# Mutating a minibinder against the iron donor protein CyaY

The target was CyaY from an unclassified Acidobacteriota bacterium: MTEQQFRLEAGRALGEALRALVPLAERRGFDLDLQDGVLQLVFDSPAPAKFVASPHGPARQIWISALGRTYRLAWNAEASAFALEGEALPALLERLTLDFLDRHPG

The starting design was an 88-residue minibinder: MSREEREVVRRFRRIVERAVREGRVSRPMALVLINAFESYVRAYARGELSEEDFPRAFAGLEGEEDDALMEAVSAAVRLVRELARRRR

The site lay across CyaY's β-strands, where nonpolar Val38, Val52 and Trp63 sat among polar Lys50, Ser54, Ser65, Arg69, Thr70 and Arg72. Its loops added His56, Leu67 and Gly68. The binder's helix 2 made most of the contacts, supported by helix 3. All structures and binding effects were computed with a model, not measured.

## Trial 1: N35L/G60L

Binder Asn35, in helix 2, hydrogen-bonded to target Lys50 and Ser65 and lay against Val52. In helix 3, the Gly60 backbone bonded to target Arg72. Predicted affinity was far lower, and no reliable complex emerged. Leucine's side chain cannot form asparagine's hydrogen bonds, a plausible cause, although G60L may have contributed.

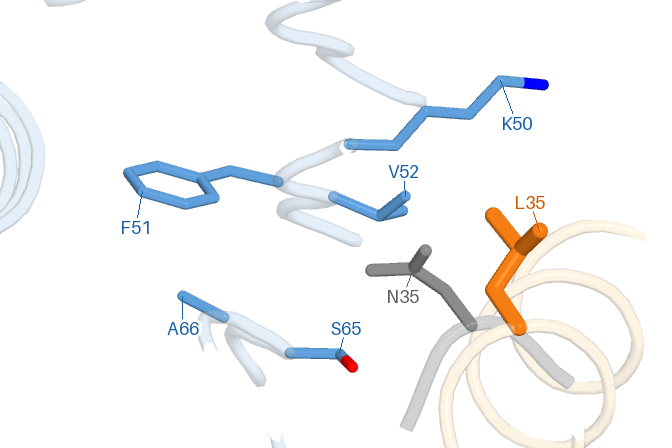
N35L beside target Lys50, Val52 and Ser65, with the old side chain gray, the new one orange and target residues blue. The close-ups each come from a single predicted structure, whose polar contacts are dashed; the discussion ignores those that don't recur across predictions.

## Trial 2: N35V/F58M

The hydrogen-bonding Asn35 changed along with binder Phe58, which grazed target Thr70. The modelled interaction got much weaker, and the binder could not be placed with confidence. Valine also lacks a polar group, suggesting that the amide mattered.

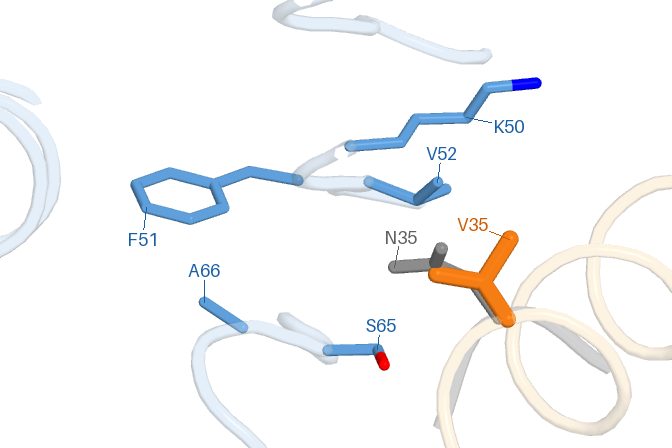
N35V beside target Lys50, Val52 and Ser65.

## Trial 3: M29L/A36S/A57G

Binder Met29 rested on target His56 and Trp63, Ala36 brushed target Ser65, Gly68 and Thr70, and the Ala57 backbone bonded to that threonine. The combination was computed to be strongly unfavorable. Ser36 gained hydrogen bonds to target Ser65 and Thr70, but Leu29 lost His56 and Gly57 lost its backbone bond. The losses may have outweighed the gains.

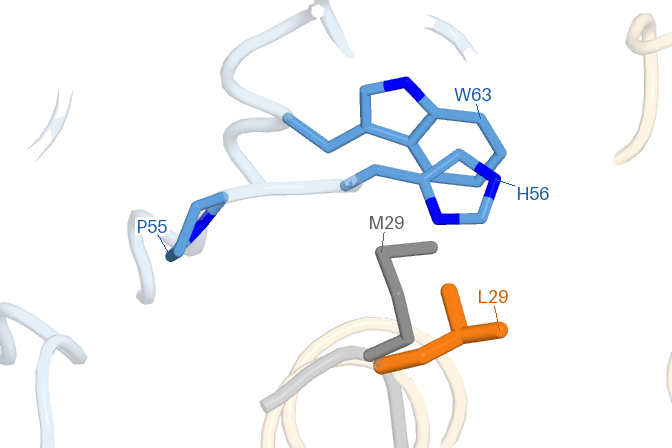
M29L beside target Pro55, His56 and Trp63.

## Trial 4: M29D/L31F/E48S

Binder Met29 touched target His56 and Trp63, Leu31 touched target Val38, and the loop residue Glu48 had no steady partner. Predicted affinity was essentially unchanged, so the starting design stayed. Asp29 gave up Trp63 but hydrogen-bonded to His56, perhaps an even trade, while Phe31 still covered Val38.

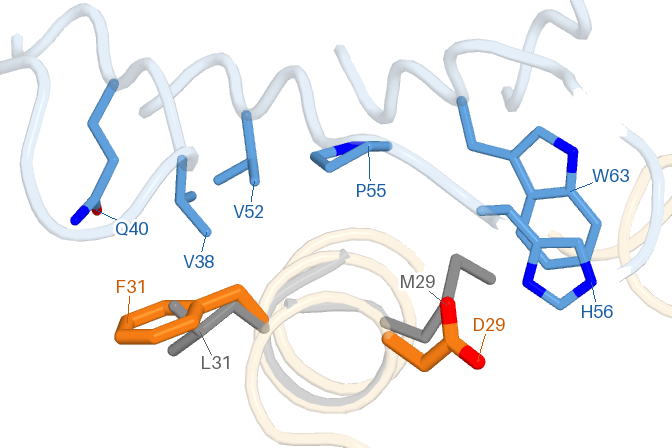
M29D and L31F with target Val38, His56 and Trp63.

## Trial 5: L49V/A59L/L69A

The binder's loop residue Leu49 leaned on target Gly68, while Ala59 and Leu69 skimmed target Arg72 and His56, respectively. The predicted effect was strongly negative. Leu59 reached target Trp63, but Val49 and Ala69 made no lasting contact, and binder Ser39 lost its bond to Gly68. Shortening the leucines may have loosened the interface's edges.

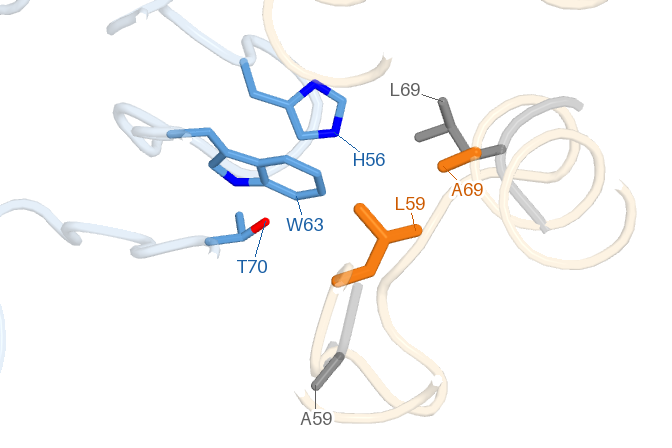
A59L and L69A with target His56, Trp63 and Thr70.

## Trial 6: P28A/A43L/G60D

Binder Pro28 touched target Val38 and bonded through its backbone to Ser54. Ala43 had no steady partner, and the Gly60 backbone bonded to target Arg72. The modelled interaction got stronger, and this became the running best. Both backbone bonds survived, Leu43 met target Leu67, and binder Leu69 settled against target His56. Burying nonpolar surface between leucines plausibly helped, though no mutation was tested alone.

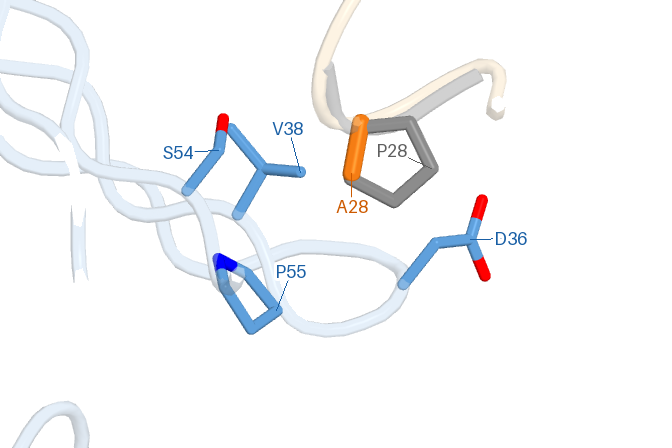
P28A beside target Val38, Ser54 and Pro55.

## Trial 7: M29K/S39A/L69H

Binder Met29 and Leu69 both lay against target His56 and Trp63, while Ser39 touched target Leu67 and bonded to the Gly68 backbone. Predicted affinity fell sharply, leaving no trustworthy structure. Putting charged or polar groups in place of both nonpolar partners of those rings may have been costly.

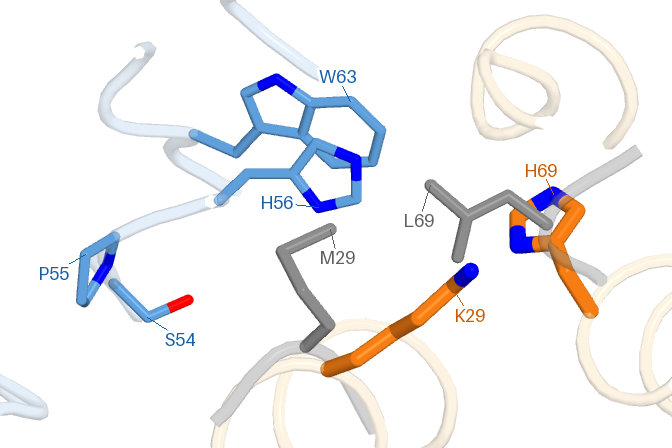
M29K and L69H with target His56 and Trp63.

## Trial 8: S39N/A59M

Binder Ser39 engaged the target's Leu67–Gly68 loop, and Ala59 lightly touched target Thr70 and Arg72. The pair was computed to be unfavorable. Met59 reached target Trp63 and Thr70, but Asn39 made only glancing contacts, and binder Leu43 left Leu67. Asparagine may have fitted poorly beside the loop.

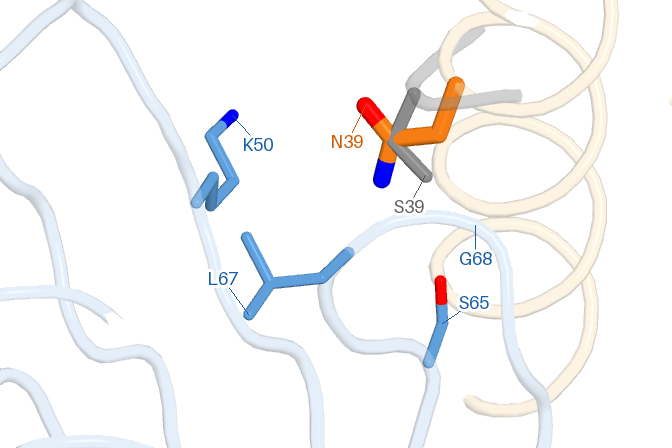
S39N beside target Lys50, Ser65, Leu67 and Gly68.

## Trial 9: A36H/Y40F

In helix 2, Ala36 only brushed target Ser65, Gly68 and Thr70, and Tyr40 grazed that glycine. Predicted affinity was higher, and both mutations joined the running best. His36 lay against target Arg69 and hydrogen-bonded to Thr70 and, through its backbone, Ser65. Binder Asp60 also gained contacts. Since Phe40 stayed peripheral, histidine's longer reach was the likelier explanation, though it was not isolated.

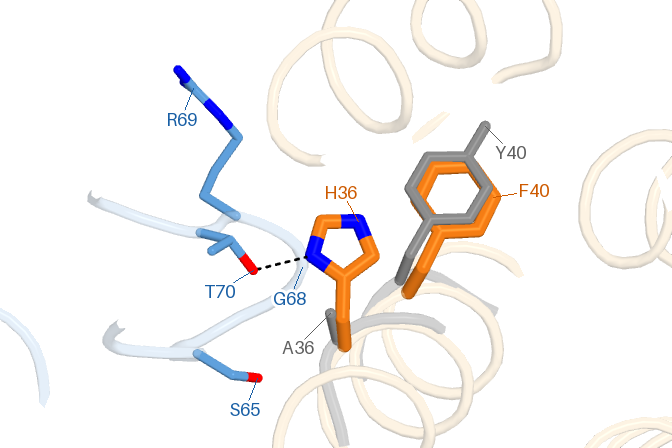
A36H and Y40F with target Ser65, Gly68, Arg69 and Thr70.

## Trial 10: L31A/E64L

Binder Leu31 covered target Val38, whereas Glu64 in helix 3 had no steady partner. The modelled interaction got weaker. Leu64 found target Trp63, but Ala31 hardly reached Val38, suggesting that this nonpolar patch needed a larger side chain.

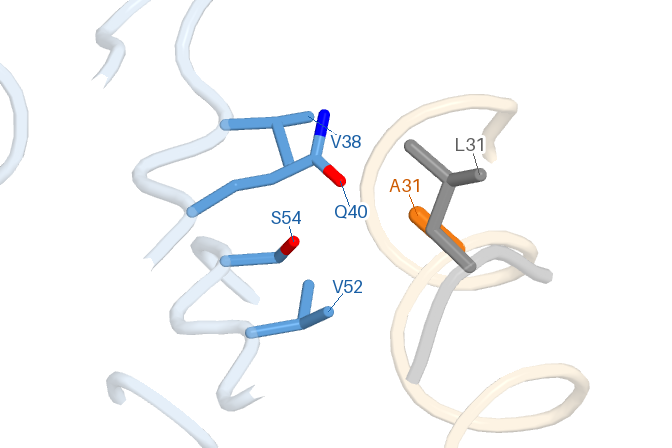
L31A beside target Val38, Val52 and Ser54.

## Trial 11: M29L/D60E/E62T

Binder Met29 touched target His56 and Trp63. Asp60 formed a salt bridge with target Arg69 and bonded to Thr70, and its backbone, like that of binder Glu62, bonded to target Arg72. The predicted effect was large and negative. Leu29 again lost His56, Glu60 lost the salt bridge, and Thr62 disengaged. Keeping the charge at position 60 did not preserve the geometry, though any of these losses could have mattered.

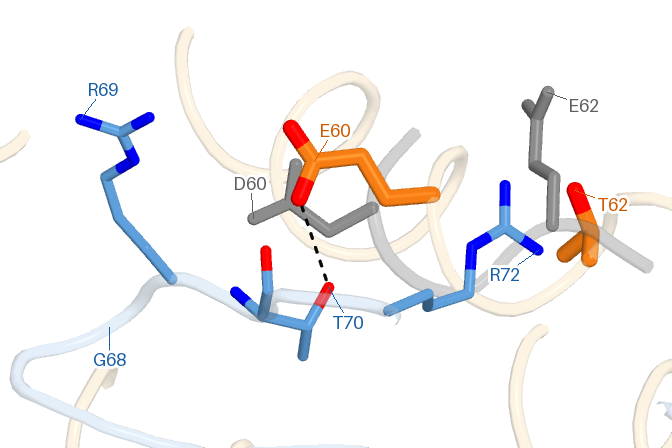
D60E and E62T with target Arg69, Thr70 and Arg72.

## Trial 12: V32S/N35L/R46V

Along helix 2, Val32 sat on target Ser54 and Trp63, Asn35 bonded to target Lys50 and Ser65, and Arg46 grazed target Ala47. These mutations were computed to be highly unfavorable. The binder shifted: Ser32 bonded to Ser54, Leu35 moved onto target Val38, Gln40 and Val52, and binder Met29 left Trp63. Asn35's directional bonds had probably helped hold the helix in register.

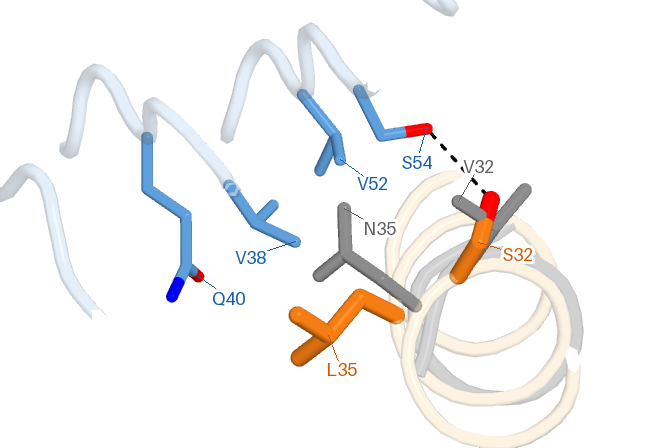
N35L and V32S with target Val38, Gln40, Val52 and Ser54, the old binder overlaid on the new pose.

## Trial 13: N35L/E48D/R56Q

Binder Asn35 held target Lys50 and Ser65, Glu48 formed a salt bridge with target Arg103, and Arg56 lay against the like-charged target Arg69. Predicted affinity dropped steeply, with no dependable binding arrangement. Any relief of charge repulsion apparently could not offset the other changes, most plausibly the loss of Asn35.

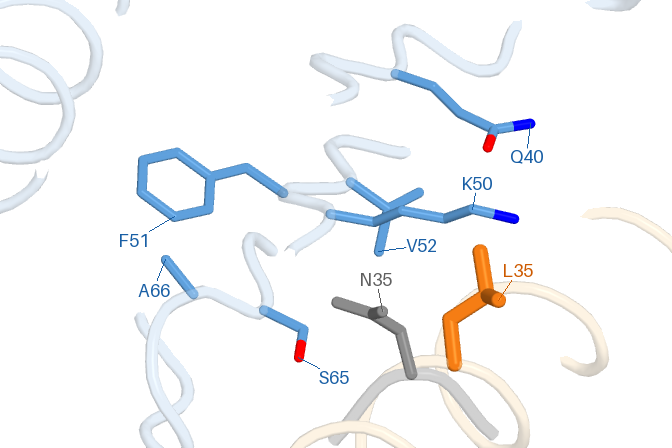
N35L beside target Gln40, Lys50, Val52 and Ser65.

## Trial 14: M29F/A59D

Binder Met29 rested on target His56 and Trp63, and Ala59 skimmed target Arg72. The modelled interaction became far weaker. Phe29 kept both partners and Asp59 remained marginal. Elsewhere, binder His36 lost its bond to target Thr70 and Glu48 its salt bridge, but the contacts offered no clear explanation.

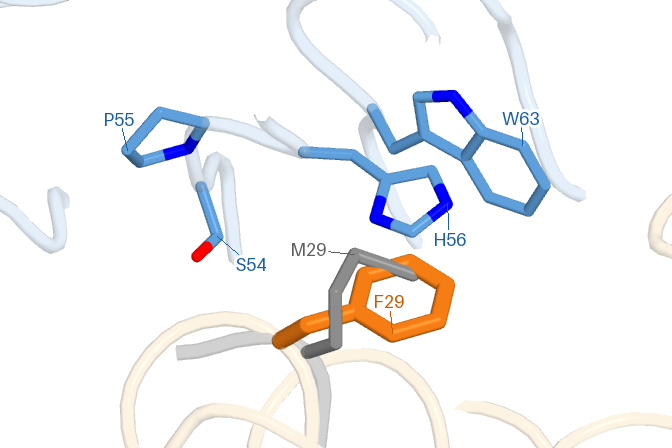
M29F beside target His56 and Trp63.

## Trial 15: L61F/E64L

In helix 3, Leu61 touched target Thr70 and Glu64 had no steady partner. The predicted effect was about neutral, so neither mutation was kept. Both new side chains reached target Trp63, and Leu64 also met His56. Polar contacts lost elsewhere may have cancelled the added packing.

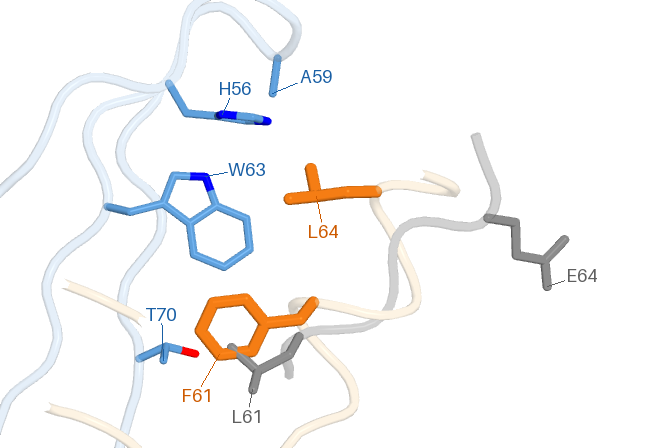
E64L and L61F with target His56, Trp63 and Thr70, the old binder overlaid on the new pose.

## Trial 16: M29F/V77R

Binder Met29 lay against target His56 and Trp63, while Val77 in helix 4 made no lasting target contact. The pair was computed to be favorable and entered the running best. Phe29 kept both ring partners, and Arg77 gained none. Trial 14 shared M29F and similar contact changes, so the opposite outcomes pointed to harm from A59D, help from V77R, or both. The contacts did not show which.

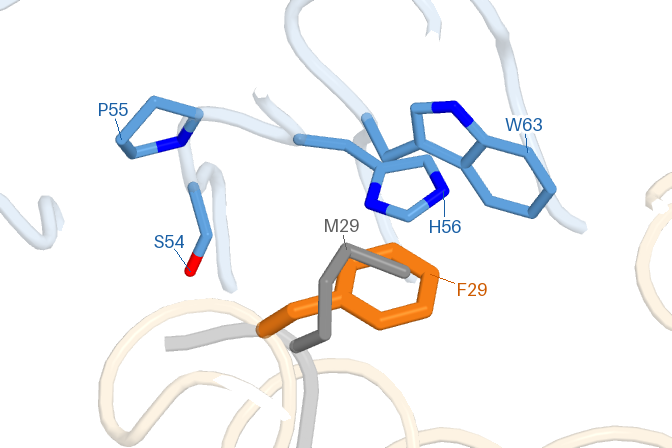
M29F beside target Ser54, Pro55, His56 and Trp63.

## The final design

The overall best carried P28A/M29F/A36H/Y40F/A43L/G60D/V77R: MSREEREVVRRFRRIVERAVREGRVSRAFALVLINHFESFVRLYARGELSEEDFPRAFADLEGEEDDALMEAVSAARRLVRELARRRR

Its predicted affinity was far higher than the starting design's, and its interface was modelled with confidence.

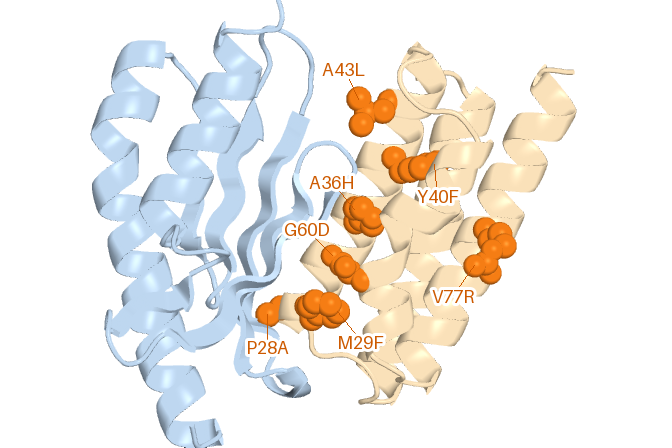
The final complex, with the target pale blue, the binder pale orange and side chains that differ from the start as orange spheres.

## What CyaY wants from a binder

The predictions favored a helix 2 with a polar center and nonpolar flanks. At the center, binder Asn35 bonded to target Lys50 and Ser65, His36 covered target Gly68 through Thr70, and a small Ser39 fitted beside target Leu67. On the flanks, they favored methionine or phenylalanine at binder position 29 against target His56 and Trp63, a large nonpolar residue at 31 over Val38, valine at 32 on Trp63, and leucine at 43 against Leu67. In helix 3, they favored Asp60 near the target's arginines, paired with Arg72 in the final model.

The predictions argued most consistently against a nonpolar residue at binder position 35. Designs with leucine at 29, or with Ser39 or Ala59 replaced, also had lower predicted affinity, although these mutations always came with others. Extra packing on target Trp63 did not reliably strengthen the modelled interaction.